Designing a minibinder against a bacterial DUF192 domain-containing protein

Target sequence: MHTSILKKGDQILVTKVRIAKTFFERFSGLMGQKQITIEDVLVFPKCNSVHTFFMRISIDVIFVSAQGVVTQVFSNLNPWRLLLPQKKAAHCIEMPSDEASKMGISIGDSLSCEGVF

Starting binder sequence: EPPPPQGFGNIESPEDYEILILISRAILALRDGNSELVRRLLKKLESMEMKEQFKPDVEFIKRRLAKQ

This is the structural model for those sequences.
């Protein structure tokens, strides 16, 4: 699986973010893990809907536009939930619970992920 | 056994949306052990034209049903 750098402006948020670029790379996601860390941050390119079926922990989910502008932030999303297609969303980012807040990510922020947005 | 895709990809059309809902309902029915509902939802899904992005979800549901 490919990796990249996630930034907010010039601020590096994640030095090694995992990219699920292909349809098949989307299969594993974060499912089945009992705990996750900043090293497990995952980007789903070209994705406006996700679910947490089969997850064992809560996560933060961030959607961004094609240009990398944050359109929605779902904090502490519990297992066995469905996020219906999000308006204006083009890409999805999954991270450990509370990390979006710790990184200061808010709707309207401009994020970048080299090679993706 | 490969897990189901976590991301549904880009949902663009009303038909994409319907497929997403049917898949989600089928997965929840699998969890609940409601094999009859799973079979009914699979029949509906198999009757529909769908993008390649949904096909692994349908295959996952079929494989899990066969184990119940």
């Amino acid at each position: 699986m490919h990796t990249s750098i996630l930034k907010k402006g010039d601020q590096i948020l994640v030095t090694k973010v995992r990219i699920a670029k292909t349809f098949f790379e989307r299969f594993s996601g974060l499912m089945g893990q009992k705990q996750i860390t900043i090293e497990d941050v995952l980007v789903f390119p070209k994705c406006n809907s996700v679910h947490t079926f089969f997850m064992r922990i809560s996560i933060d989910v961030i959607f961004v536009s094609a240009q990398g502008v944050v359109t929605q932030v779902f904090s502490n999303l519990n297992p066995w939930r469905l996020l219906l297609p999000q308006k204006k969303a083009a890409h999805c980012i999954e991270m450990p619970s509370d990390e979006a807040s710790k990184m200061g990510i808010s709707i309207g922020d401009s994020l970048s992920c080299e090679g993706v947005f | 056994e490969p897990p189901p895709p976590q991301g549904f990809g880009n949902i663009e059309s009303p038909e994409d949306y319907e497929i997403l809902i049917l898949i989600s309902r089928a997965i929840l029915a699998l969890r609940d052990g409601n094999s009859e509902l799973v079979r009914r939802l699979l029949k509906k899904l198999e009757s529909m034209e769908m993008k390649e992005q949904f096909k692994p979800d349908v295959e996952f549901i079929k494989r899990r049903l066969a184990k119940q």

All structures and outcomes here are computed predictions, and none has been measured in the laboratory.

1. In the starting binder, Gln6 hydrogen-bonds to target Leu30, His51 and Glu94, and Gln53 touches target Phe23. Is weaker binding predicted with histidine in place of Gln6 and proline in place of Gln53? Result: Yes, weaker binding is predicted, so the start remains the working design. The mutant cannot be placed reliably on the target, leaving no contacts to explain this, though proline may disturb its helix.

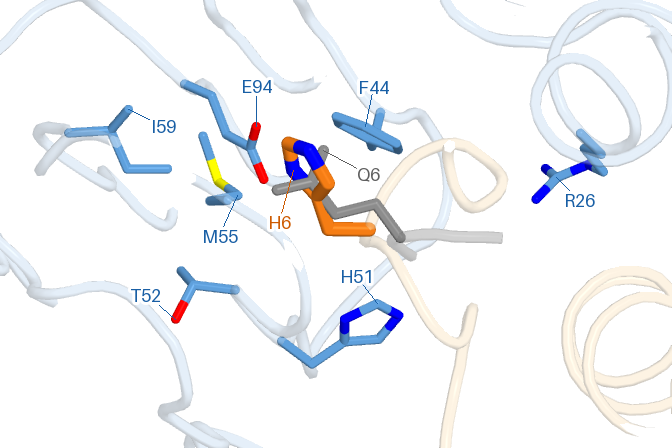
Histidine (orange) in place of binder Gln6 (gray), with target residues in blue, including Phe44, His51 and Glu94. In every panel, a dashed line is a polar contact in that particular model; a bond that most other predictions lack is treated as absent in the text.

2. In the binder's N-terminal loop, Gly7 only grazes the target and Gly9 bonds to the backbone of target Asn48; Pro56, in helix 3, meets target Phe23. Should one worry about arginine in place of Gly7, tyrosine in place of Gly9 and alanine in place of Pro56? Result: No, predicted binding improves greatly, and this becomes the working design. Arg7 forms a salt bridge with target Glu94 and pairs with the backbone of target His51. Tyr9 hydrogen-bonds to that histidine and adds a backbone bond to target Ser49, while Ala56 also reaches target Phe27. Together they probably anchor the loop more firmly.

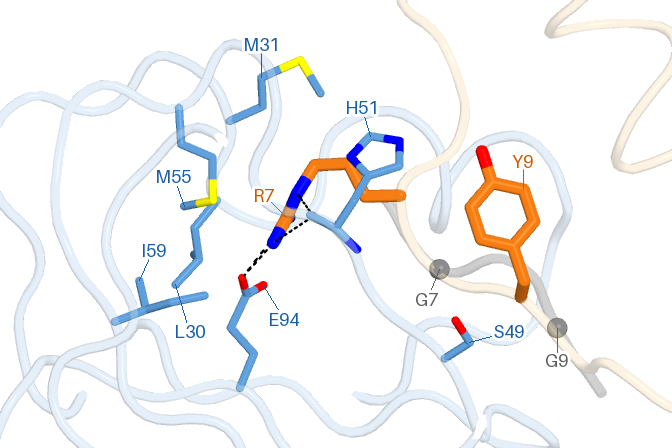
Arginine and tyrosine in place of binder Gly7 and Gly9, with target Ser49, His51, Met55 and Glu94.

3. In binder helix 1, Ser24 touches target Phe53, and Ile27 touches target Phe53 and Phe54. Are alanine in place of Ser24 and methionine in place of Ile27 favorable? Result: Yes, the pair is predicted to be favorable, and both are kept. The old contacts persist, Met27 reaches target His51, and binder Leu30 and Arg64 settle against target Phe54. A less polar, more adaptable helix face may suit these aromatic rings.

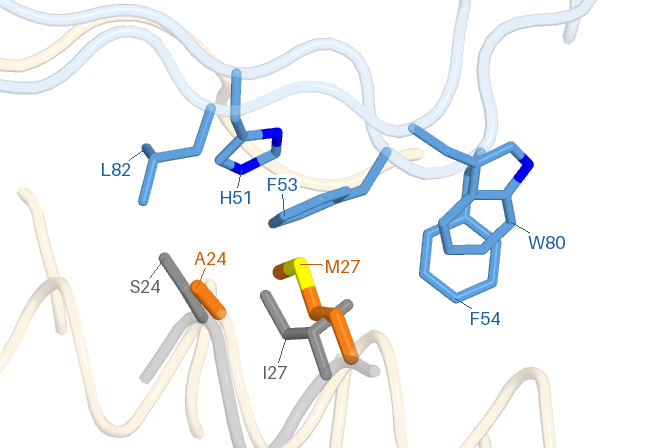
Alanine and methionine in place of binder Ser24 and Ile27, with target His51, Phe53 and Phe54.

4. Binder Gln6 now lies against target Phe23, Tyr17 against target Leu84 and Pro85, and Leu20 against target Leu82; Leu41 has no lasting contact. Is binding preserved with phenylalanine in place of Gln6, arginine in place of Tyr17, alanine in place of Leu20 and isoleucine in place of Leu41? Result: Predicted binding is preserved and improved, and all four are carried forward. Phe6 nestles against target Phe23, Arg26 and Phe27, while Arg17 retains target Leu84, and Ala20 and Ile41 make little contact. Aromatic packing is a plausible cause, though no mutation is isolated.

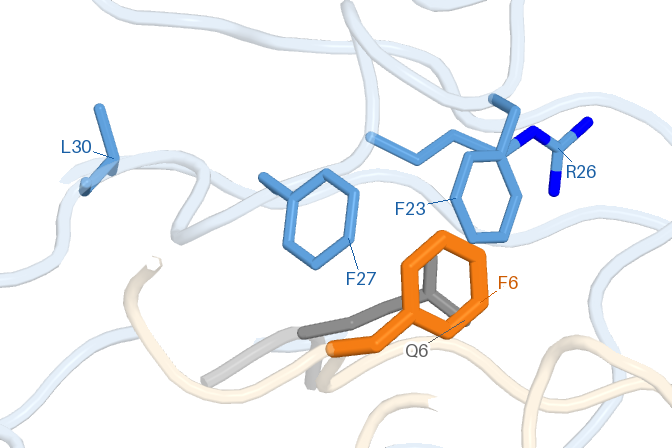
Phenylalanine in place of binder Gln6, with target Phe23, Arg26 and Phe27.

5. Binder Pro2 has no stable contact, Pro4 touches target Phe27 and Met31, and Met27 touches target Phe53 and Phe54. Is weaker binding expected with phenylalanine in place of both Pro2 and Pro4, and isoleucine in place of Met27? Result: Yes, much weaker binding is expected, and the working design stands. Phe2 finds no partner, Phe4 trades target Phe27 for Phe54, and Ile27 keeps both rings. Losing the prolines may loosen the loop, or branched isoleucine may fit less well.

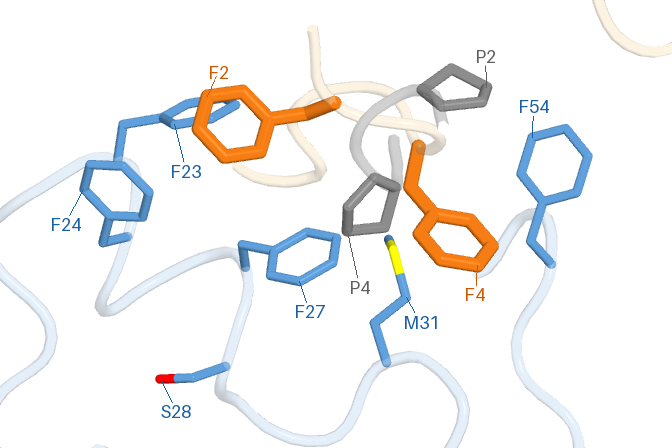
Phenylalanines in place of binder Pro2 and Pro4, with target Phe27, Met31 and Phe54.

6. Binder Phe6 contacts target Phe23, Arg26 and Phe27, and Ala24 contacts target Phe53 and Leu82; Asn10 and Asp57 hydrogen-bond to target Asn48 and His51, respectively. Are isoleucine in place of Phe6, glycine in place of Asn10, tyrosine in place of Ala24 and asparagine in place of Asp57 cause for concern? Result: Yes, binding is predicted to worsen sharply, and none is kept. Both hydrogen bonds disappear and Ile6 loses target Arg26. These losses may outweigh Tyr24's new bond to the backbone of target Trp80.

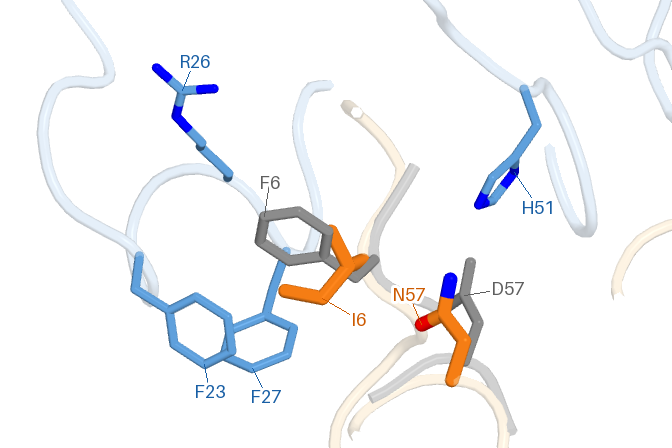
Isoleucine and asparagine in place of binder Phe6 and Asp57, with target Phe23, Arg26, Phe27 and His51.

7. Binder Pro14 makes no steady contact, Met27 rests on target Phe53 and Phe54, and Asp57 bonds to target His51. Is it favorable to put lysine in place of Pro14, alanine in place of Met27 and phenylalanine in place of Asp57? Result: No, the prediction is unfavorable, and the mutant is dropped. Ala27 falls short of target Phe54. Phe57 meets target His51, Phe53 and Phe54, but apparently cannot make up for the lost methionine and hydrogen bond.

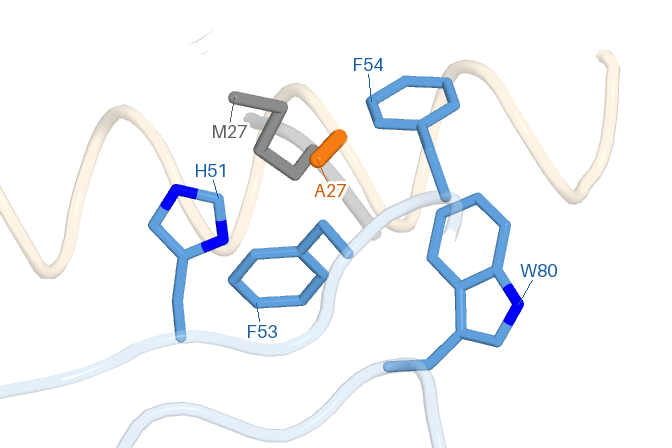
Alanine in place of binder Met27, with target His51, Phe53 and Phe54.

8. Binder Arg7 pairs with target Glu94, Ala20 skims target Leu82 and Leu84, and Met27 and Arg64 share target Phe54. Is binding preserved with glutamate in place of Arg7, isoleucine in place of Ala20, tryptophan in place of Met27 and glutamine in place of Arg64? Result: No, predicted binding is greatly reduced, and the working design stays. Glu7 puts a negative charge near target Glu94, probably turning attraction into repulsion. Gln64 also leaves the interface, although Ile20 and Trp27 gain target Leu84 and His51, respectively.

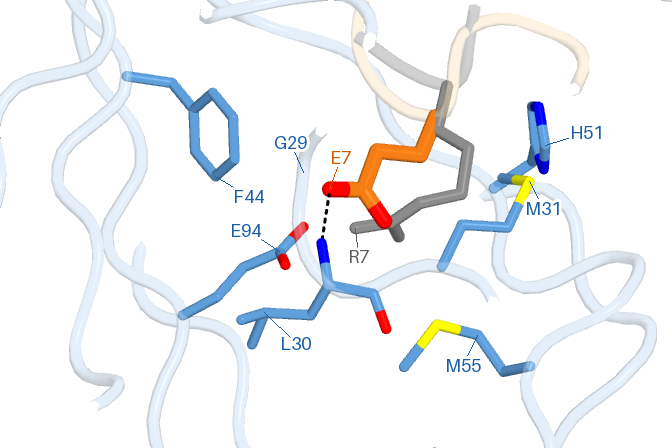
Glutamate in place of binder Arg7, with target Leu30, Met31, His51 and Glu94.

9. Binder Arg17 touches target Leu84, while Ala20 and Glu52 hardly reach the target. Is weaker binding predicted with tyrosine in place of Arg17, tryptophan in place of Ala20 and valine in place of Glu52? Result: Yes, weaker binding is predicted, so these are set aside. Trp20 spreads over target Ser49, Leu82, Leu84 and Pro85, and Val52 meets target Phe23. However, binder Tyr17 and Ile21 lose target Leu84, and binder Ile11 loses target Ser49, suggesting that the bulky ring displaces its neighbors.

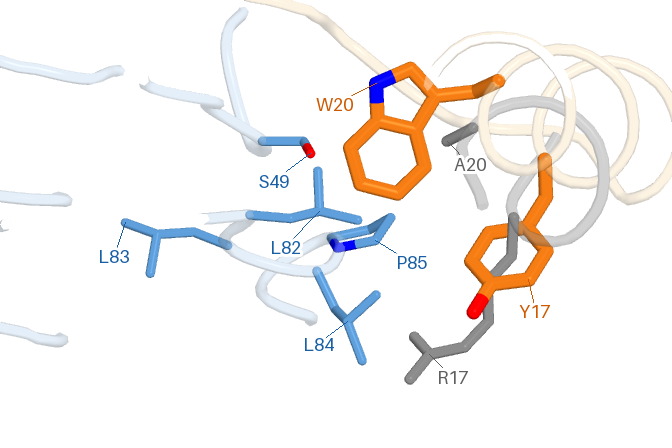
Tyrosine and tryptophan in place of binder Arg17 and Ala20, with target Leu82, Leu84 and Pro85.

10. Binder Phe8 sits among target Arg26, Phe44, Cys47, Val50 and Glu94; Tyr9 leans on target His51, and Arg64 on target Phe54. Should one worry about glutamate in place of Phe8, serine in place of Tyr9 and valine in place of Arg64? Result: Yes, binding is predicted to be far worse, and the mutant is discarded. Glu8 brings charge into a largely nonpolar pocket beside the like-charged target Glu94, which is probably costly. Ser9 keeps only its backbone bonds, and Val64 loses contact.

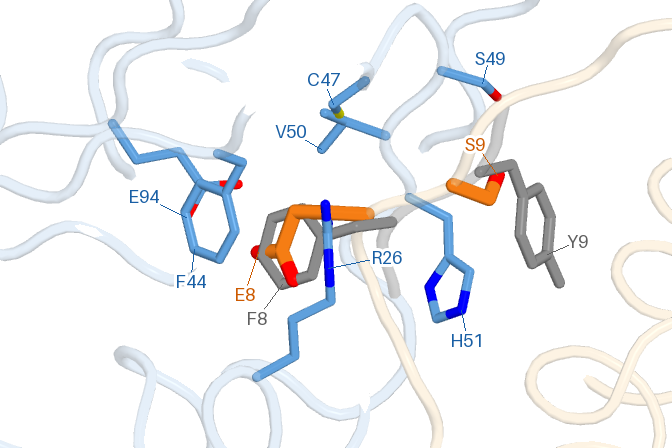
Glutamate and serine in place of binder Phe8 and Tyr9, with target Phe44, Cys47, His51 and Glu94.

11. Binder Arg7 engages target His51, Met55 and Glu94, and Met27 covers target Phe53 and Phe54. Are phenylalanine in place of Arg7 and isoleucine in place of Met27 favorable? Result: No, the pair is predicted to be strongly unfavorable and is not adopted. Phe7 holds target His51 but loses target Met55 and the salt bridge, a likely cause. Ile27 keeps its partners yet may contribute, since binder Arg64 slips off target Phe54.

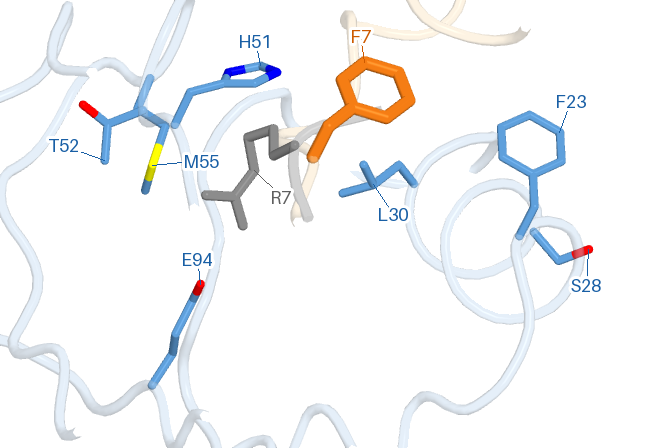
Phenylalanine in place of binder Arg7, with target His51, Met55 and Glu94.

12. Binder Tyr9 touches target His51, Ala56 touches target Phe27, and Leu30 and Phe60 meet target Phe54. Is binding preserved with lysine in place of Tyr9, glutamate in place of Leu30, glycine in place of Ala56 and isoleucine in place of Phe60? Result: No, modelled binding falls steeply, and the working design is unchanged. All those packing contacts fade, as does binder Asp57's bond to target His51. Lys9 retains its backbone bonds, so lost side-chain contact is the likelier explanation.

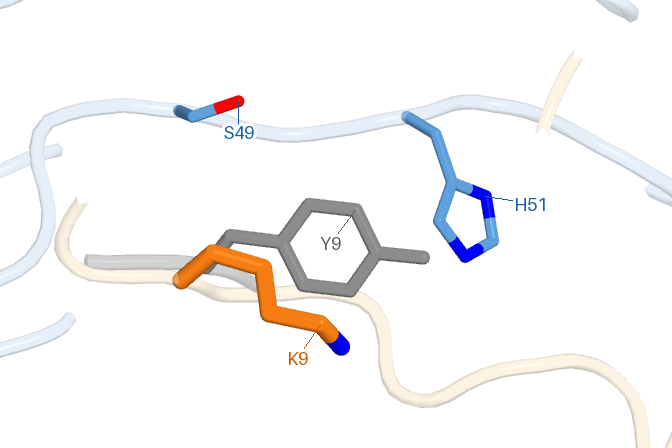
Lysine in place of binder Tyr9, with target Ser49 and His51.

13. Binder Pro3 has no regular partner, and Arg17 touches target Leu84. Is weaker binding expected with methionine in place of both Pro3 and Arg17? Result: No, comparable binding is expected, and the working design is retained. Met3 reaches target Phe27, and Met17 touches target Leu84 and Pro85. The added contacts bring no evident gain, and the charge at position 17 seems dispensable.

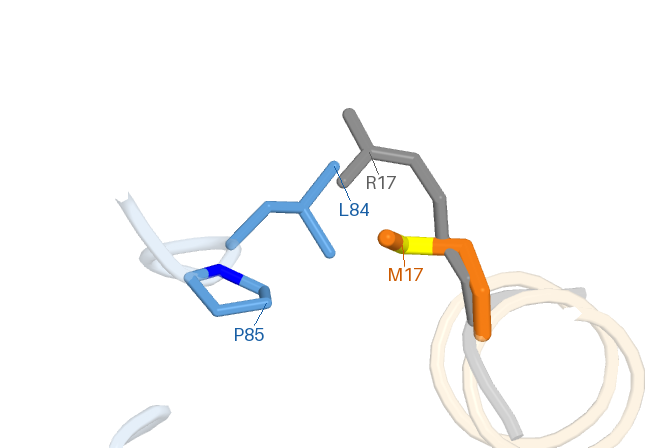
Methionine in place of binder Arg17, with target Leu84 and Pro85.

14. Binder Tyr9 lies against target His51, and Ala24 against target Phe53 and Leu82. Should phenylalanine in place of Tyr9 and valine in place of Ala24 worry us? Result: Yes, binding is predicted to worsen greatly, and neither is kept. Both positions retain their partners, so the contacts do not explain the loss. Valine may crowd the helix face, or tyrosine's hydroxyl may matter despite making no steady bond to the target in the working design.

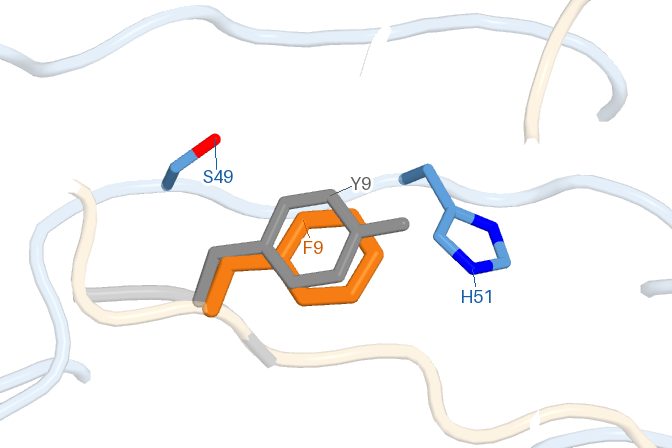
Phenylalanine in place of binder Tyr9, with target Ser49 and His51.

15. Binder Phe6 meets target Phe23, Arg26 and Phe27, and Leu28 meets target Phe53 and Trp80. Is it favorable to put leucine in place of Phe6 and phenylalanine in place of Leu28? Result: No, the computed effect is unfavorable, and the working design stands. Phe28 keeps the same partners, but Leu6 loses target Phe27. An aromatic ring at position 6 may span this patch better than leucine or isoleucine.

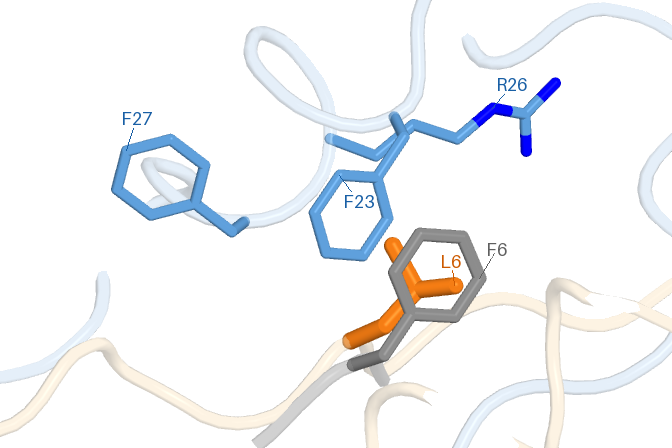
Leucine in place of binder Phe6, with target Phe23, Arg26 and Phe27.

16. Binder Arg17 rests on target Leu84, and Ala20 just brushes target Leu82 and Leu84. Is binding preserved with leucine in place of Arg17 and valine in place of Ala20? Result: No, predicted binding is reduced, and the mutant is dropped. Val20 gains target Leu82, but Leu17 shifts to target Pro85 and binder Ile21 loses target Leu84. As in mutant 9, a larger residue at position 20 may unsettle nearby packing.

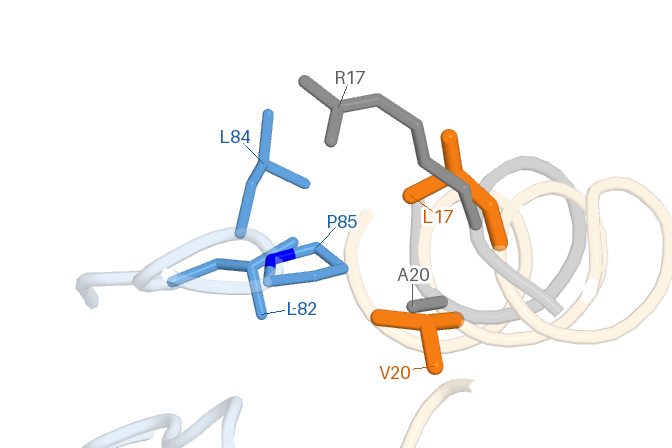
Leucine and valine in place of binder Arg17 and Ala20, with target Leu82, Leu84 and Pro85.

The best design is mutant 4, which also carries the mutations of mutants 2 and 3. It is predicted to bind far better than the start, with a confidently modelled interface.

Final sequence: EPPPPFRFYNIESPEDREIAILIARAMLALRDGNSELVRRILKKLESMEMKEQFKADVEFIKRRLAKQ

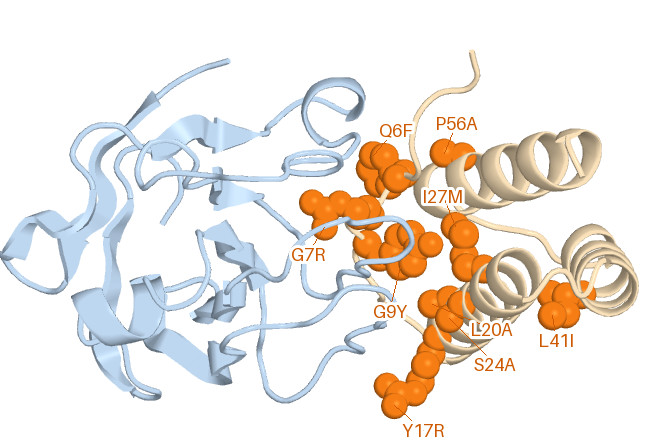
The final complex, with the target pale blue, the binder pale orange and side chains that differ from the start as orange spheres.

The predictions favor a binder loop whose backbone hydrogen-bonds along target Asn48, Ser49 and His51. On that loop they favor an aromatic ring at position 6 for target Phe23 and Phe27, arginine at 7 for target Glu94, phenylalanine at 8 for the pocket around target Phe44, and tyrosine at 9 against target His51. Binder Asn10 and Asp57 supply further hydrogen bonds.

On the binder's helices, they favor alanine at 20 and 24, with Met27, Leu30, Phe60 and Arg64 gathered around target Phe54. They argue against acidic residues at 7 or 8, extra bulk at 20 or 24, and thinner packing around target Phe54. Because every mutant combines several mutations, each preference for a single position remains an inference.